# Nanobody design against an HdeA/HdeB family protein

The binder covers a mostly helical surface of an HdeA/HdeB family protein from Rhodobacterales, where aromatic side chains lie among glutamines and an aspartate. All structures and binding outcomes here are predictions, with no measurements behind them.

Target: MTRIALALLLLATPALAQETKEASCGYQAQVIRAIQEARMDRVKLRDVMKVIVASNPPWPANYSKAIPTYAPWVYDQKMRDLRKTDLGTSFEQQCLEQWELIQEQQKQLGN

Starting nanobody: EVQLVESGGGVVQPGGSLRLSCVASRIENDGSSMAWYRQTPGNQRDWLATIFKQFFRFYADSVKGRFTVSRDNAKNTVYLQMNSLRPEDTALYYCRDSEGGYWGQGTLVTVSS

Here is the predicted structure of the unmutated complex.
Amino acid sequence: MTRIALALLLLATPALAQETKEASCGYQAQVIRAIQEARMDRVKLRDVMKVIVASNPPWPANYSKAIPTYAPWVYDQKMRDLRKTDLGTSFEQQCLEQWELIQEQQKQLGN
Amino acid sequence: EVQLVESGGGVVQPGGSLRLSCVASRIENDGSSMAWYRQTPGNQRDWLATIFKQFFRFYADSVKGRFTVSRDNAKNTVYLQMNSLRPEDTALYYCRDSEGGYWGQGTLVTVSS
């Protein structure tokens, strides 16, 4: 398809990548890394969302709504472990590995 | 104002299995973060597992591969399936609504010959 070949090369990189599982999982991982950095900087759990949102984060704003969900888990980790472990990478791997299962479960719940 | 009630604890032999349940009085939708902890004598509560919504499950290294967290939103219940139990798994097990900061009363698990 001639239009597809040229248009996909010109248009495919930014828009389609942002809507893929790779983009979604990547943004969620960035959110988690920001929470981890904030805790290592000793930001209080009750302040973490405000601090991160004020930093003008690079992800689409709707992903910031997940901060209250992820932050308690990050703050329950031992500080020693946070210095040695990238929690965002752990989350991203599970997000990518389970993408089809997540989509199937969302169909059953979302109707 | 969430009340959490754990159950399913008991005495089990090494290598055995138990399934703990945590029933919440009110969970609106599947958005909350639910977690399991345990406390052994002389130690602070240790995080064991967390489930985000329906999809993401994370485990402490000490239980990875042996314990599985899951939830049933229709019953407002979170489960901890514990397999290959060891004497060092003996503890008081707590469920937590991590977003709200609520704790259950705990259920005792004893792994003994």

Numbering runs sequentially along each chain. Residues belong to the binder unless marked as the target's. Each mutant is built from and compared with the parent, the best design so far.

1. Changing Phe55 to Gly, Phe56 to Ile and Arg57 to Gly in CDR2 raises predicted affinity sharply. Position 55 releases target Ile102 and Gln105, Ile56 retains contact with target Phe91, and the backbone hydrogen bond from 57 moves from target Gln94 to Gln98. Tyr37, Thr50 and Gln54 gain hydrogen bonds to target Gln77, Trp73 and Tyr70, respectively. A slimmer, more flexible loop may settle better. This becomes the parent.

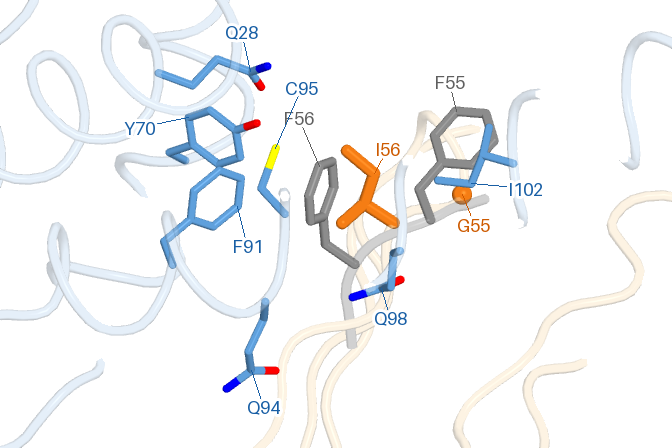
Phe56 to Ile and Phe55 to Gly (old gray, new orange) near target Phe91, Gln98 and Ile102 (blue). Dashes in these pictures mark polar contacts in a single prediction; the discussion ignores those that don't recur across predictions.

2. Phe58 to His, Arg96 to Phe and Ser98 to Leu give a much poorer predicted binder. His58 keeps the old ring's neighbors and hydrogen-bonds to target Ser90, while Leu98 trades a hydrogen bond for wider packing. Phe96 cannot replace arginine's salt bridge to target Asp76, plausibly part of the cost.

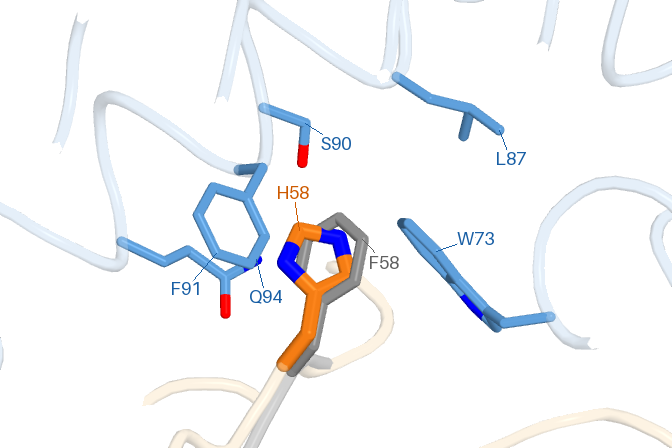
Phe58 to His beside target Trp73, Ser90, Phe91 and Gln94.

3. With Thr50 to Met, Phe52 to Leu and Phe58 to Ser, predicted affinity falls steeply. In the parent, all three CDR2 residues meet target Trp73, and both rings reach target Phe91. The mutant cannot be placed reliably, so disruption of this aromatic cluster is only an inference.

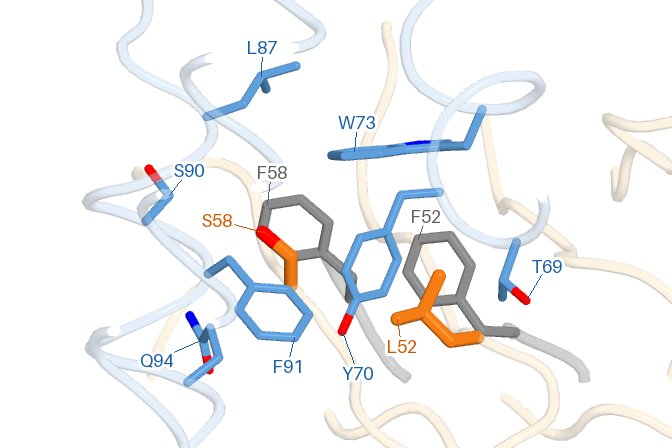
Phe58 to Ser and Phe52 to Leu around target Tyr70, Trp73 and Phe91.

4. Ser33 to Asp, Phe52 to Tyr and Tyr59 to Asp are predicted to destabilize the complex strongly. The parent's Ser33 grazes target Thr69, Phe52 sits among the target's aromatics, and Tyr59 lies against target Gln94. Added charges and a hydroxyl may be costly to bury, but the mutant's arrangement is uncertain.

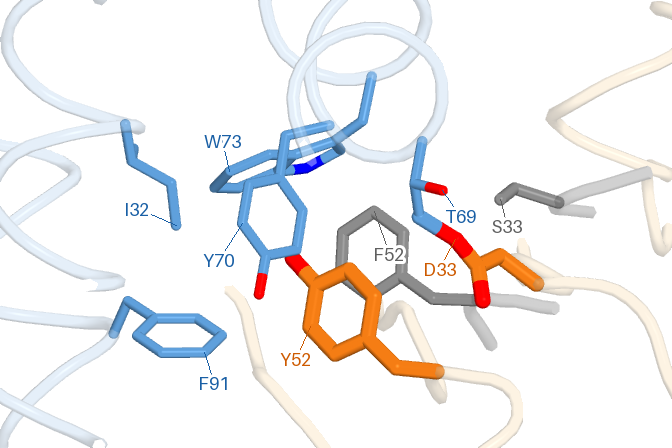
Phe52 to Tyr and Ser33 to Asp near target Thr69, Tyr70 and Trp73.

5. Glu99 to Tyr, in CDR3, lowers predicted affinity. Both side chains rest against target Pro72, and Arg96 gains packing with target Asp76, so the contacts do not explain the decline.

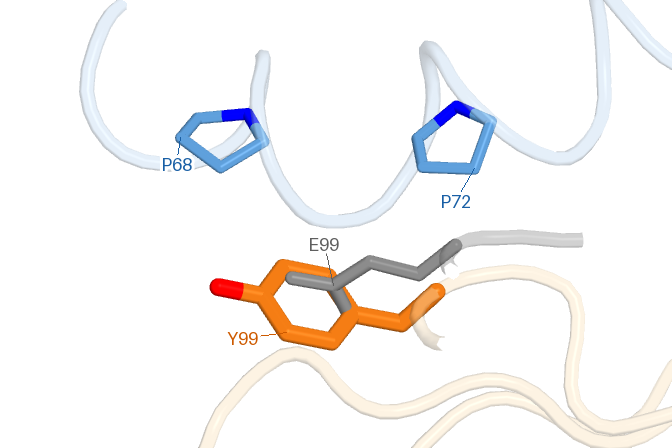
Glu99 to Tyr beside target Pro68 and Pro72.

6. Ser98 to Gly makes a far poorer predicted binder. Serine leans on target Pro72 and hydrogen-bonds to target Asp76, whereas glycine only brushes the proline. Hydrogen bonds to target Trp73 and Lys78 also disappear, and Tyr37 switches from target Gln77 to Asp76. A side chain here probably fills space and steadies CDR3.

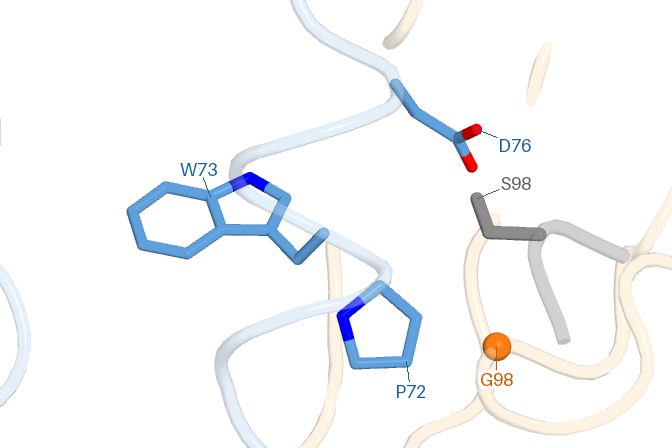
Ser98 to Gly beside target Pro72, Trp73 and Asp76.

7. On changing Arg96 to Thr, predicted affinity drops sharply. No dependable binding geometry emerges. Short, neutral threonine cannot reproduce the salt bridge to target Asp76, suggesting that this charge pair anchors CDR3.

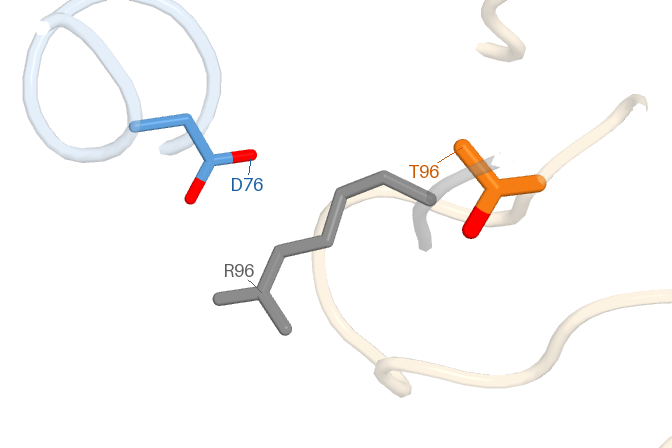
Arg96 to Thr opposite target Asp76.

8. Ser98 to Val is predicted to stabilize the complex. Valine gives up the hydrogen bond to target Asp76 but keeps target Pro72 and adds target Trp73, while Arg96 gains packing against the aspartate. Taken with the glycine mutant, this suggests that filling the space beside these rings matters more than serine's hydroxyl. Val98 is carried forward in the new parent.

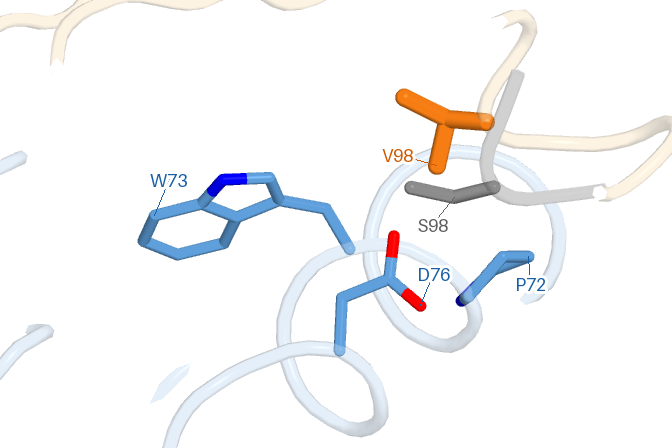
Ser98 to Val beside target Pro72, Trp73 and Asp76.

9. Phe52 to Tyr, Gly57 to Glu and Phe58 to Tyr greatly reduce predicted affinity. Both parent rings contact target Trp73 and Phe91, and the Gly57 backbone bonds to target Gln98. Hydroxyls might crowd the cluster and glutamate restrict the loop, though the mutant's placement is too uncertain to tell.

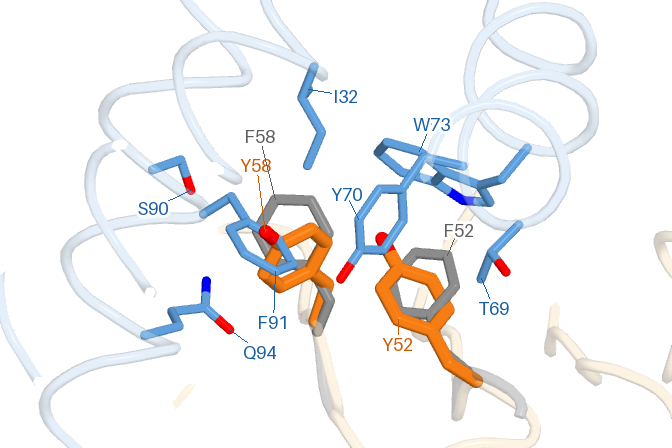
Phe58 to Tyr and Phe52 to Tyr, overlaid on the parent's pose, near target Trp73 and Phe91.

10. Combining Phe52 to Leu, Gly57 to Asp and Tyr59 to Phe yields a much poorer predicted binder. Without a trustworthy complex, the fate of the backbone bonds from 57 and 59 to target Gln98 and Gln94 is unknown. Leucine may cover the target's aromatics less well than a flat ring.

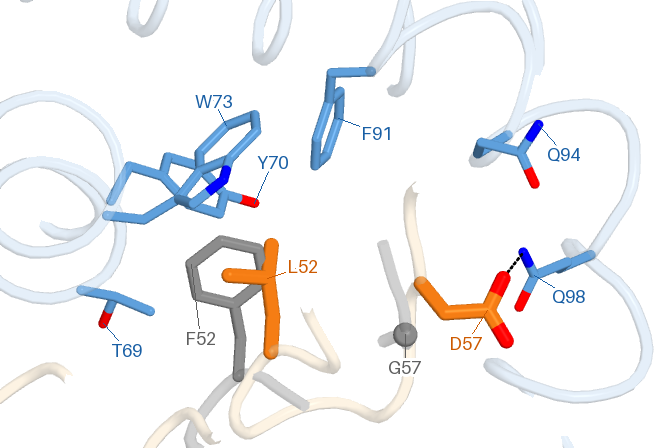
Phe52 to Leu and Gly57 to Asp near target Tyr70, Trp73 and Gln98.

11. Ser33 to Tyr, Thr50 to Met and Phe58 to His are predicted to destabilize the complex severely. Tyr33 gains packing with target Thr69, but target Trp73 loses its hydrogen bond with position 50 and its packing with 52 and 58. Gln54 also loses its bond to target Tyr70. The loosened hold on the tryptophan probably outweighs the gains.

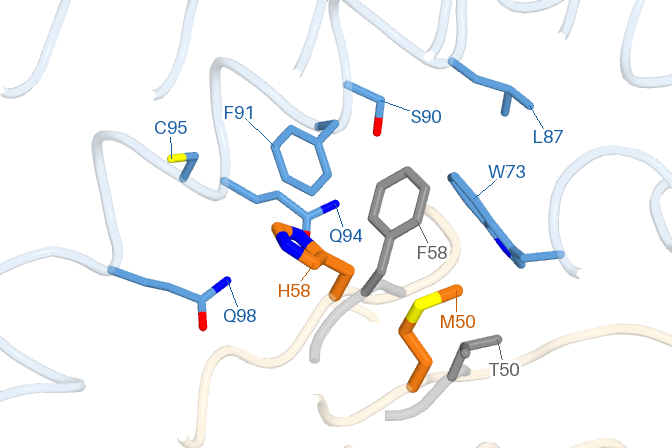
Phe58 to His and Thr50 to Met near target Trp73, Phe91 and Gln94.

12. With Ser32 to Asn, Phe58 to Val and Glu99 to Thr, predicted affinity rises. Val58 drops target Ser90 but retains target Trp73, Phe91 and Gln94, so a ring appears dispensable here. Position 32 has no stable contact before or after, and 99 stays marginal. Hydrogen bonds to target Trp73, Gln77 and Gln94 are lost, leaving the gain unexplained. All three changes enter the parent.

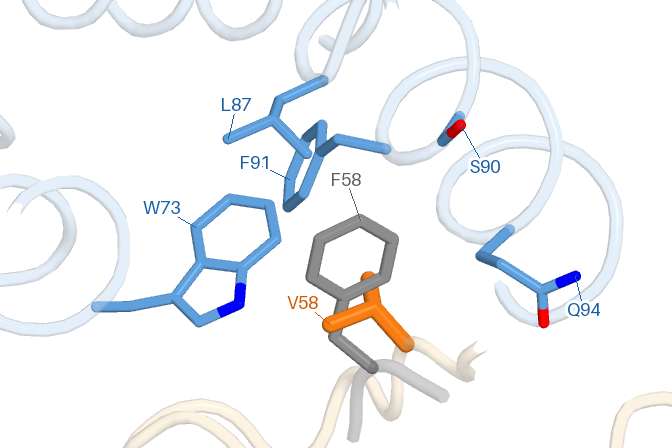
Phe58 to Val beside target Trp73, Ser90, Phe91 and Gln94.

13. Phe52 to Met, Gln54 to Arg and Gly57 to Lys produce a large fall in predicted affinity. Met52 loses target Thr69 and Phe91, and Arg54 forfeits the hydrogen bond to target Tyr70. Lys57 preserves the backbone bond to target Gln98. A new salt bridge between Lys64 and target Glu97 apparently cannot offset the losses.

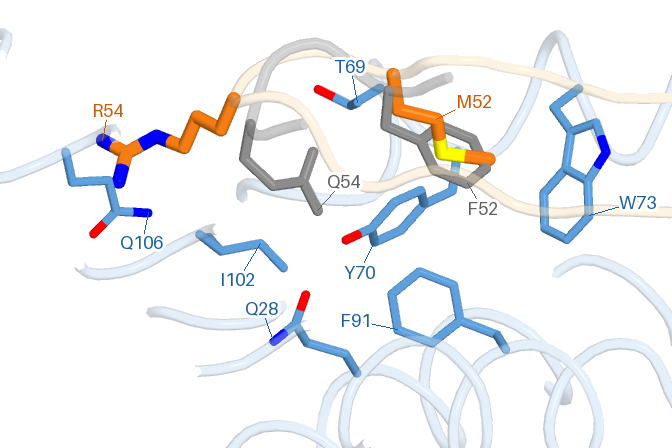
Phe52 to Met and Gln54 to Arg near target Thr69, Tyr70, Trp73 and Phe91.

14. Ser33 to Tyr, Thr50 to Ser and Gly57 to Ser make a far poorer predicted binder. Tyr33 reaches target Trp73 and Ser57 adds a hydrogen bond to target Gln98. However, Ser50 scarcely reaches the tryptophan, Val98 leaves it, and Tyr59 and Arg96 lose packing. The new contacts may come at the expense of a better overall fit.

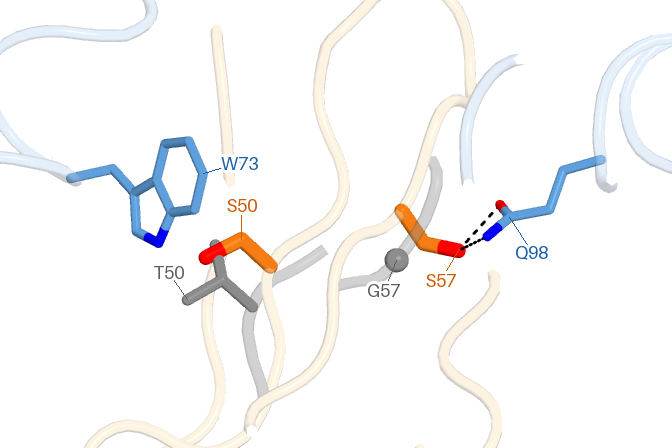
Gly57 to Ser and Thr50 to Ser with target Trp73 and Gln98.

15. Thr50 to Arg, Phe52 to Tyr and Gly55 to Pro are predicted to destabilize the complex greatly. The parent's Thr50 and Phe52 press against target Trp73, while Gly55 skims the helix bearing target Ile102. The mutant finds no convincing position, perhaps because bulkier polar groups crowd the tryptophan or proline reshapes the loop.

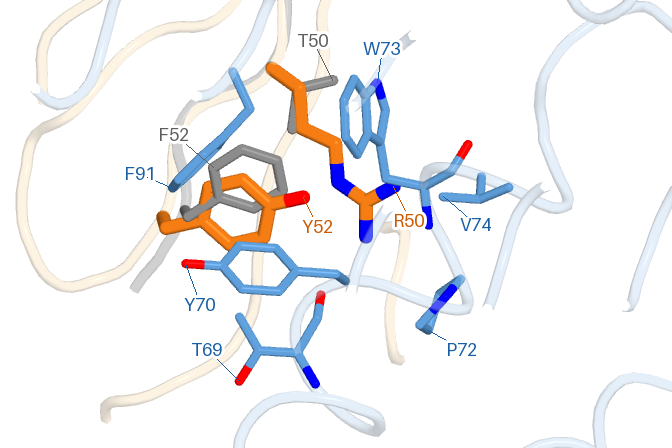
Phe52 to Tyr and Thr50 to Arg, overlaid on the parent's pose, near target Tyr70 and Trp73.

16. After Phe52 to Thr, Gln54 to Val and Val98 to Leu, predicted affinity falls steeply. The new contacts cannot be assigned reliably. Threonine probably covers less of the aromatic patch than Phe52, and valine's side chain cannot hydrogen-bond to target Tyr70. Leucine's own effect beside target Pro72 remains unresolved.

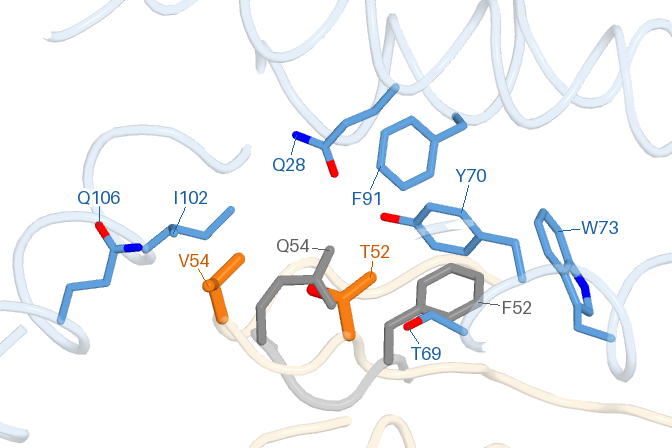
Gln54 to Val and Phe52 to Thr near target Tyr70, Trp73 and Phe91.

17. Gln54 to Tyr, Ile56 to Phe and Val58 to Ala give a much poorer predicted binder. Tyr54 loses the bond to target Tyr70, and Phe56 exchanges target Ile102 for Gln94 and Gln98. Ala58 retains only target Trp73, while Phe52 separates from target Phe91. Extra bulk at 56 seemingly cannot make up for thinner packing nearby.

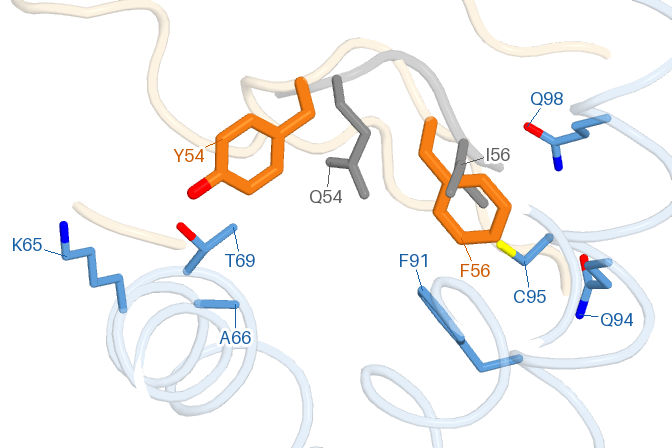
Ile56 to Phe and Gln54 to Tyr near target Thr69, Phe91, Gln94 and Gln98.

The best design is mutant 12, a far better predicted binder than the start, with a confidently modelled interface. It carries Ser32 to Asn, Phe55 to Gly, Phe56 to Ile, Arg57 to Gly, Phe58 to Val, Ser98 to Val and Glu99 to Thr.

Final nanobody: EVQLVESGGGVVQPGGSLRLSCVASRIENDGNSMAWYRQTPGNQRDWLATIFKQGIGVYADSVKGRFTVSRDNAKNTVYLQMNSLRPEDTALYYCRDVTGGYWGQGTLVTVSS

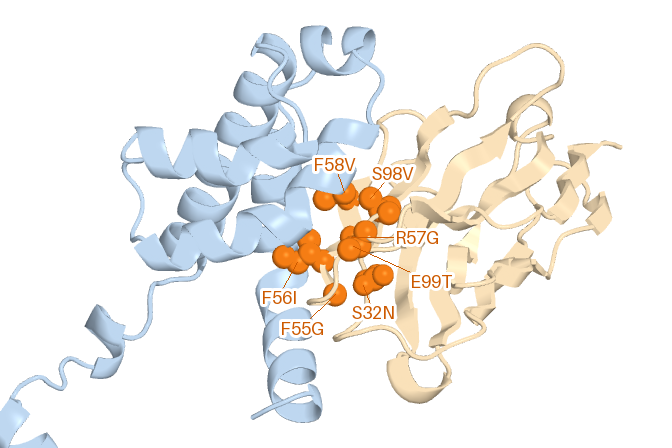
The final complex, target pale blue and binder pale orange, with side chains that differ from the start as orange spheres.

The predictions favor a snug, largely nonpolar fit around target Trp73 and Phe91. It comes from Trp47, Thr50 and Phe52, with branched hydrophobic side chains at 56, 58 and 98. Polar contacts surround this core: Arg96 and Tyr37 engage target Asp76, Asp46 pairs with target Lys78, Gln54 bonds to target Tyr70, and the Gly57 backbone bonds to target Gln98.

Single changes give the clearest guidance, favoring positively charged Arg over Thr at 96, Val over Ser or Gly at 98, and avoiding Tyr at 99. Combined changes suggest, less directly, keeping glycines at 55 and 57 and avoiding polar or very small residues at 58. Every mutant that replaces Thr50, Phe52 or Gln54 is a much poorer predicted binder, though each carries other changes too. The predictions do not favor adding contacts at the expense of packing on the target's aromatic patch.